# Engineering a nanobody against a bacterial toxin

The surface this nanobody covers on its target, a bacterial toxin, includes a helix, the loop and strand that follow it, the N-terminus and a proline-rich loop. It combines nonpolar side chains with exposed backbone groups and several charged residues.

Target sequence: MAIEFTDSAGKHGFTREDAIHAMQTPEVFTPHFDHSRTSGPDVAAWVGPARGGRTIEVFATLVPPDTVTVFHCMDVRATTIAKLNGERA

Starting nanobody: EVQLVESGGGVVQPGGSLRLSCAASGFTVSDYSMYWYRQAAGIERELIASIFVNGRTSYVDSVKGRFTISRDNSENTMYLQMNSLRAEDTGLYYCAAWVPPDPDDPSDMYLYWGQGTLVTVSS

Every structure and outcome here is a computed prediction, with no binding measurement behind it. Residues are numbered sequentially along each chain, not by an antibody scheme.

In the starting model, the nanobody's CDR1 loop hydrogen-bonds to target Q24, while CDR2 runs along the target from Q24 to F29. CDR3 covers the target's N-terminus, helix residues such as R16, I20 and M23, and nearby W46 and V68. Each variant is made from the current lead, initially this starting design, and compared with it. All substitutions are in the nanobody.

## 1. S33L/S50I/N54S/S58Y

This variant is predicted to diminish binding sharply. In the current lead, S33 of CDR1 hydrogen-bonds to target Q24. In CDR2, N54 bonds to the target backbone at T25 and P26, S58 does so at F29, and S50 grazes that same residue. Enlarging three serines and shortening the asparagine could disturb this close polar fit, but the variant has no reliable model to confirm it.

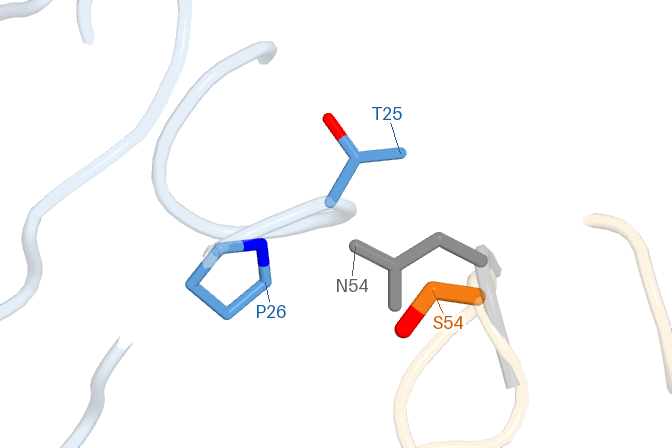
N54S near target T25 and P26, with the old side chain in gray, the new one in orange and target residues in blue. Each close-up shows one of several predicted models, with close polar atoms joined by dashes; the description keeps to bonds found in a majority of the models.

## 2. S50G/N54Y/R56G/S107I

Predicted binding is greatly reduced. The substitutions remove the hydrogen-bonding amide of N54, the R56 side chain that lies against target E27, and the CDR3 serine beside target E17. Two new glycines may also loosen CDR2. The complex cannot be modelled with confidence, and no single substitution can be blamed.

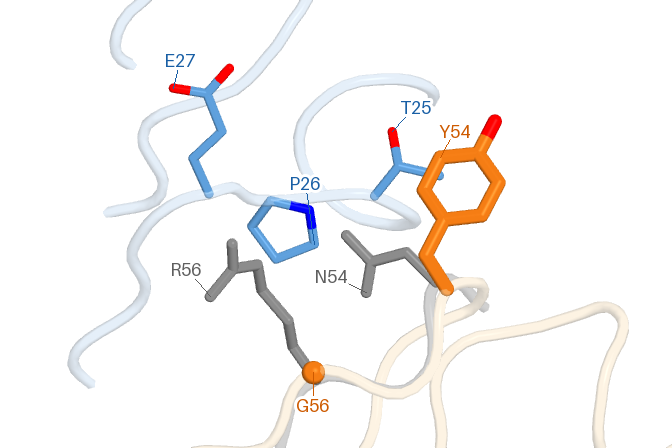
N54Y and R56G beside target T25, P26 and E27.

## 3. S33A/S58N/S107W/Y110S

Predicted binding is essentially unchanged, so the current lead stays. A33 loses the side-chain hydrogen bond to target Q24 but keeps the backbone one, and N58 preserves the bond to the backbone of target F29. W107 gives up a backbone hydrogen bond to target R16 and spreads over E17, I20 and R51, while S110 loses most of the tyrosine's contact with target M1. These changes may each be minor, or they may cancel.

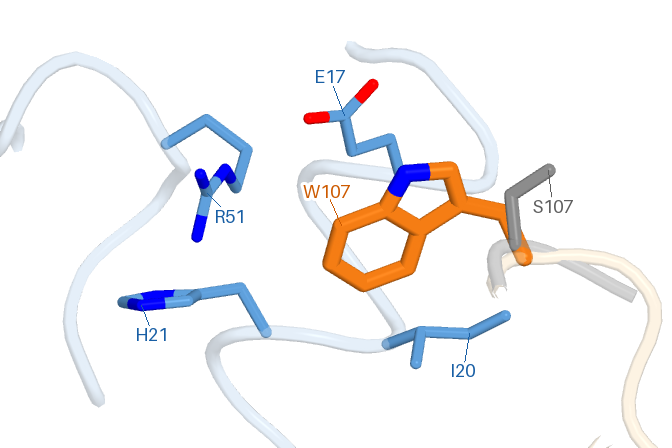
S107W among target E17, I20, H21 and R51.

## 4. S107W

Alone, S107W leaves predicted affinity about the same and is not kept. The indole again rests against target E17, I20 and R51, here with a hydrogen bond to E17, while the backbone bond to target R16 is lost. Covering more surface does not necessarily bring a net gain.

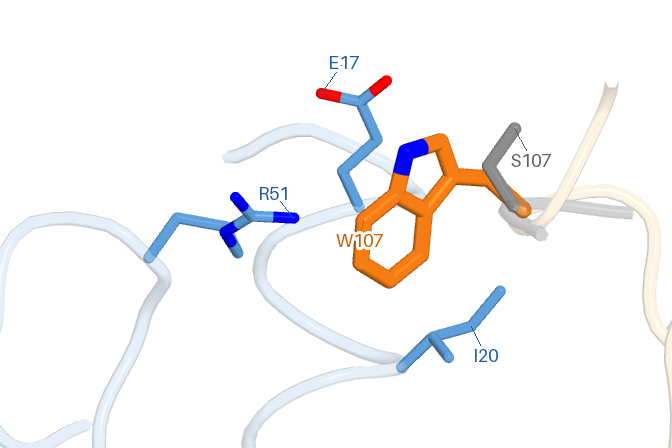
S107W with target E17, I20 and R51.

## 5. S33A/S50T/V53I/S58G

This combination is expected to hurt binding. In the current lead, V53 pairs its backbone with that of target Q24 and sits against Q24 and T25. The variant adds bulk there and at position 50, and removes the hydroxyls that S33 and S58 offer to target Q24 and F29. Its binding mode is uncertain. Because S33A was tolerated in variant 3, the CDR2 changes are the likelier cause.

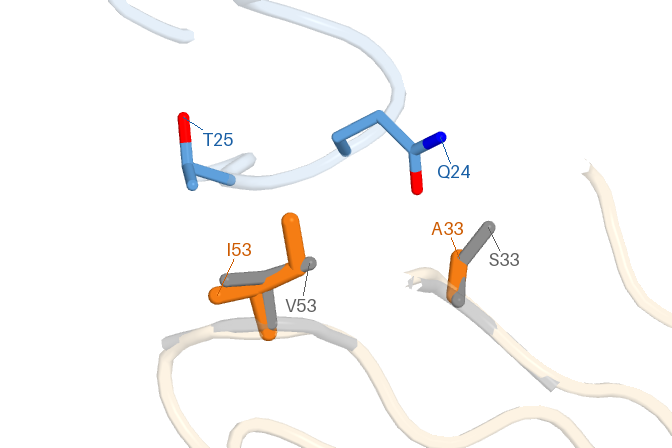
V53I and S33A near target Q24 and T25.

## 6. F52L

With F52L alone, predicted affinity decreases steeply, and no dependable pose emerges. In the current lead, this CDR2 phenylalanine lies against target Q24, P26 and F29. Leucine is also hydrophobic, but it lacks the broad, flat face that suits proline and aromatic neighbours. The site therefore appears to need the ring's size and shape as well as its nonpolar character.

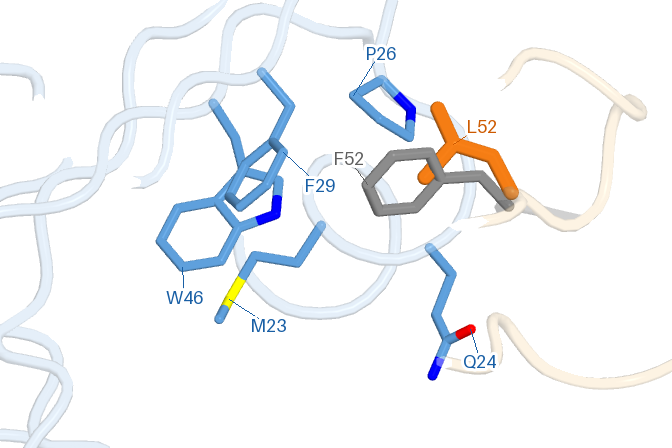
F52L laid onto the current lead's pose, with target M23, Q24, P26, F29 and W46.

## 7. F52M/N54S/S58Y/M109Q

These substitutions are predicted to diminish binding greatly. Flexible methionine replaces the F52 ring, and both CDR2 side chains that bond to the target backbone are altered. In CDR3, polar glutamine replaces the methionine that covers target I3 and I20. The new contacts cannot be assigned reliably, though variant 6 suggests that losing the ring could be enough.

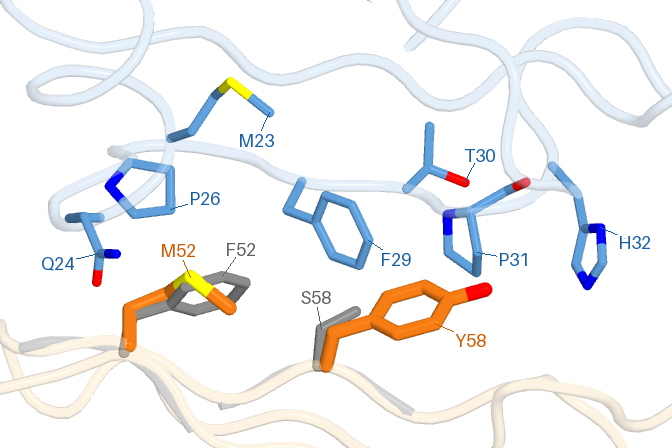
F52M and S58Y laid onto the current lead's pose, near target Q24, P26, F29 and P31.

## 8. F52R/N54D/R56K/S107N

Predicted binding is again much reduced, with no trustworthy model of the complex. Arginine brings a charge to the position facing target P26 and F29. Aspartate at 54 cannot donate hydrogen bonds as asparagine does, and may be repelled by target E27. R56K and S107N look chemically milder, but their effects are not separated here.

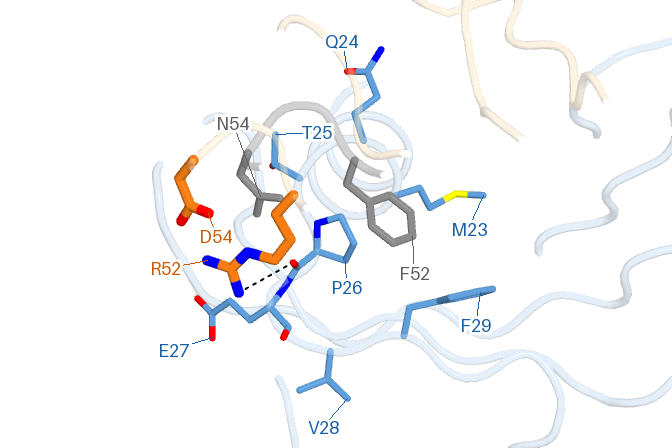
F52R and N54D along the target segment from M23 to F29.

## 9. S107D

S107D is expected neither to help nor to hurt appreciably, and the starting design remains the current lead. Aspartate keeps the backbone hydrogen bond to target R16 and gains a salt bridge with target R51, but it also sits close to the negative charge of target E17. Attraction and repulsion plausibly offset each other on this mixed patch.

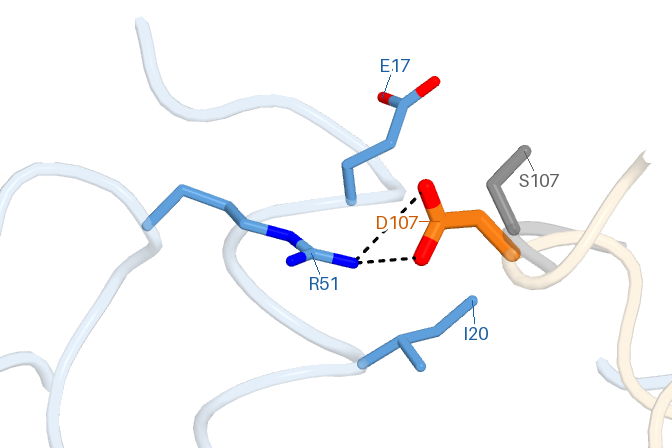
S107D near target E17, I20 and R51.

## 10. S50Y/V53H/R56L/Y110F

Predicted affinity decreases sharply, and the nanobody cannot be placed with any certainty. Rings replace the small S50 and V53, which border target F29 and Q24 respectively, so crowding of CDR2 is one possible explanation. The variant also removes the positive charge beside target E27 and the hydroxyl of the tyrosine that touches target M1. The share of each change is unknown.

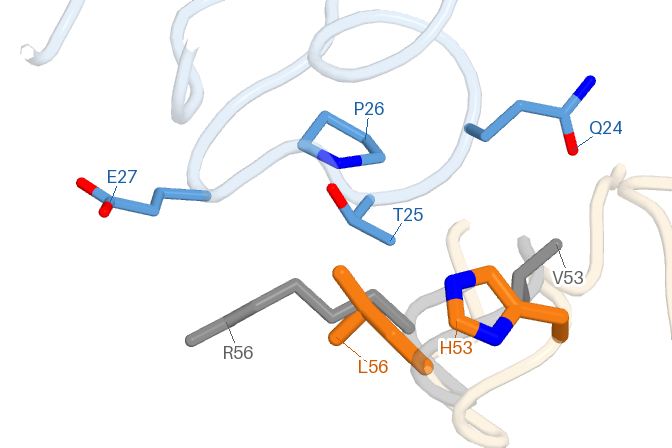
V53H and R56L beside target Q24, T25, P26 and E27.

## 11. R56V/S58N/S107W/Y110W

This variant is predicted to boost binding greatly, and it becomes the current lead with all four substitutions carried forward. V56 only brushes target P26 and E27, whereas arginine lay against E27. N58 maintains the contacts with target F29. W107 covers target E17, I20 and R51 while retaining the backbone bond to R16, and W110 extends the packing at target M1 to A2.

S58N and S107W brought no net gain in variant 3, nor did S107W alone. That points toward R56V, Y110W or a joint effect, without isolating any of them.

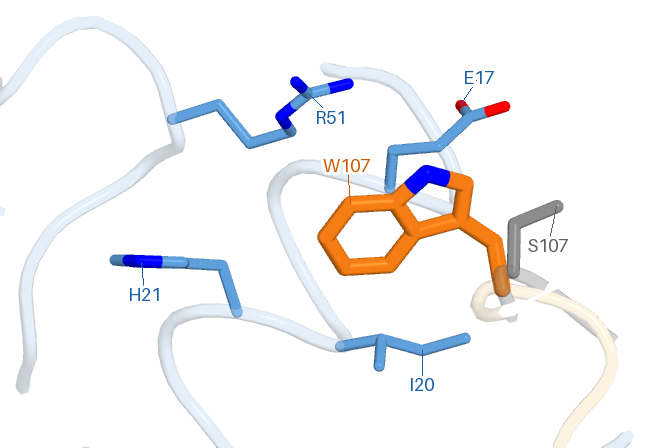
S107W alongside target E17, I20, H21 and R51.

## 12. V56H

Predicted binding is reduced, so valine stays. Histidine, like valine, makes only glancing contact with target P26 and E27, and elsewhere W107 even gains a hydrogen bond to target E17. The contacts do not explain the loss, but the result shows that a position with little direct contact can still matter.

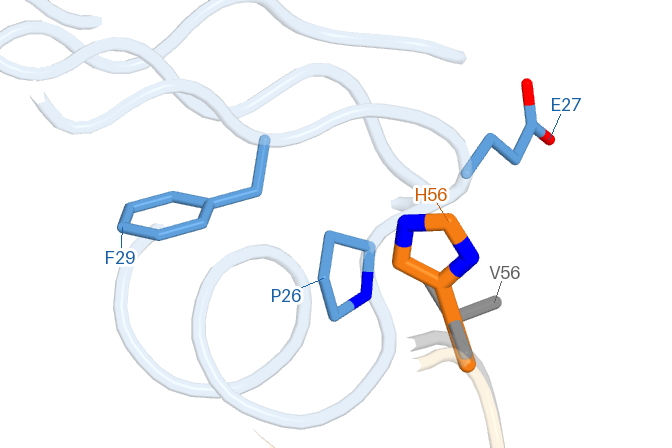
V56H near target P26, E27 and F29.

## 13. F52E

F52E is expected to hurt binding severely, and it leaves the pose unresolved. Glutamate removes the ring that rests on target Q24, P26 and F29. Occupying the same place would also mean stripping water from a carboxylate in largely nonpolar surroundings. Since leucine fares badly too, loss of the ring's packing is the simplest shared explanation.

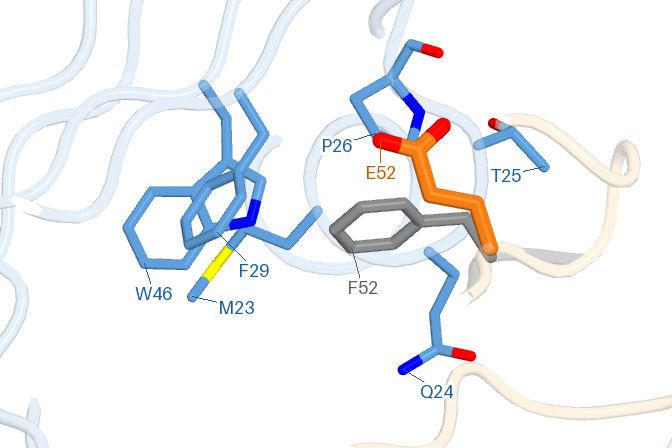
F52E laid onto the current lead's pose, with target M23, Q24, P26, F29 and W46.

## 14. Y32F/S50K/N54D/L111F

Predicted affinity decreases greatly, and no convincing complex is found. In the current lead, S50 fits against target F29, where a long, charged lysine may be hard to accommodate. N54D again removes a donor to the target backbone. Y32 scarcely reaches target Q24, and L111 bonds to target M1 through its backbone, so their replacements seem less suspect, although neither is tested alone.

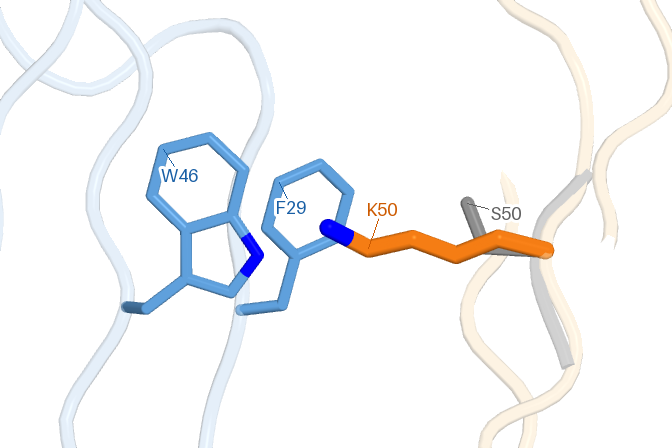
S50K laid onto the current lead's pose, beside target F29 and W46.

## 15. S33A/W98L/D108N/W110S

Predicted binding is about unchanged, and the variant is not adopted. In CDR3, W98 contacts target I3, M23, W46 and V68, whereas L98 keeps only the packing on I3 and adds a backbone hydrogen bond to target Q24. A33 loses its side-chain bond to that glutamine, N108 loses the salt bridge with target R16, and S110 just skims target M1 and A2. Framework R45 gains contact with target P64. With so much lost at no net cost, either those contacts matter little or something compensates.

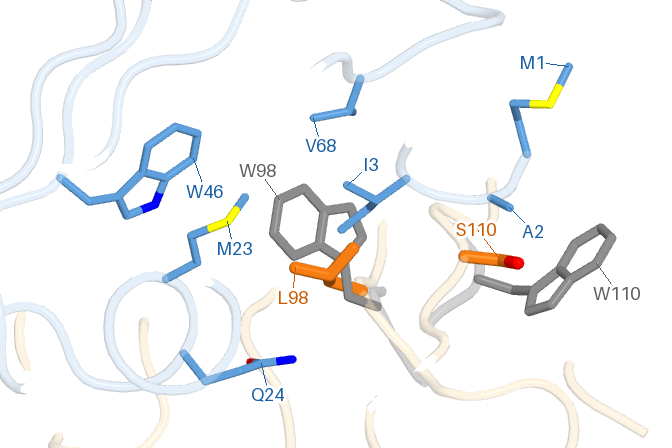
W98L and W110S with target M1, A2, I3, M23, W46 and V68.

## 16. W98L

On its own, W98L is predicted to boost binding, and the variant becomes the current lead. Leucine gives up the tryptophan's extensive packing and only lightly touches target I3, M23 and Q24. Meanwhile, the nanobody's framework residues Y37, R45 and W113 all come to rest against target P64. The smaller side chain may let the framework settle closer to the proline-rich loop. The comparison also suggests that the other three substitutions in variant 15 together cancelled this benefit.

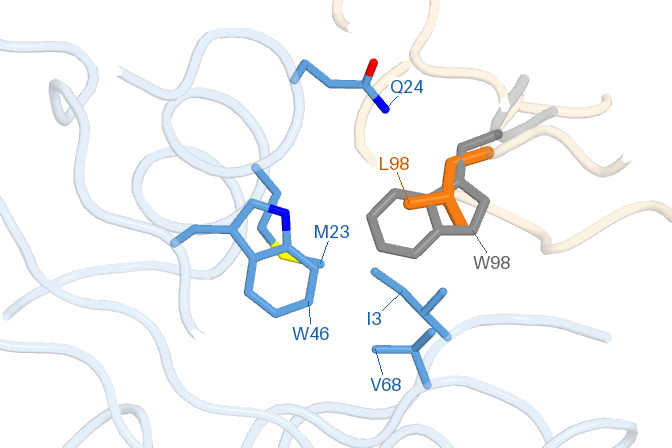
W98L among target I3, M23, Q24, W46 and V68.

## The resulting design

The best design overall is variant 16, which carries R56V/S58N/W98L/S107W/Y110W. Its predicted binding is greatly improved over the start, and its interface is modelled with confidence.

Final sequence: EVQLVESGGGVVQPGGSLRLSCAASGFTVSDYSMYWYRQAAGIERELIASIFVNGVTNYVDSVKGRFTISRDNSENTMYLQMNSLRAEDTGLYYCAALVPPDPDDPWDMWLYWGQGTLVTVSS

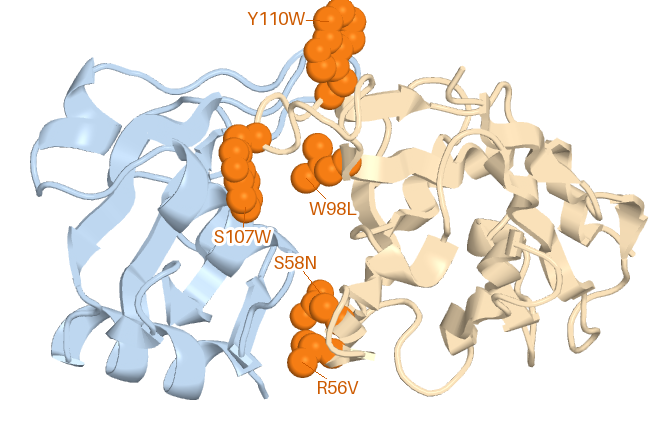
The whole final complex, with the target in pale blue, the nanobody in pale orange and the side chains that differ from the start as orange spheres.

## What this target wants from a binder

The predictions favor a closely fitted CDR2 along target Q24 to F29. The clearest preference is for phenylalanine at nanobody position 52, where leucine and glutamate are each very costly. Around it, the best design keeps a small S50, a compact V53, and hydrogen-bonding side chains at 33, 54 and 58, although the evidence for these comes only from combined substitutions. At 56, valine is preferred to histidine.

In CDR3, the favored design covers the target's N-terminus with nonpolar M109 and W110, supported by backbone hydrogen bonds from M109 and L111. Position 107 is permissive, accepting serine, aspartate or tryptophan. Position 98 does better with leucine than tryptophan, apparently because the framework can then reach target P64.

The predictions argue against removing the ring at 52 and, less directly, against adding bulk at 50 or replacing the amide at 54. They also caution against choosing a side chain simply because it touches more of the target, since a smaller one may improve the fit elsewhere.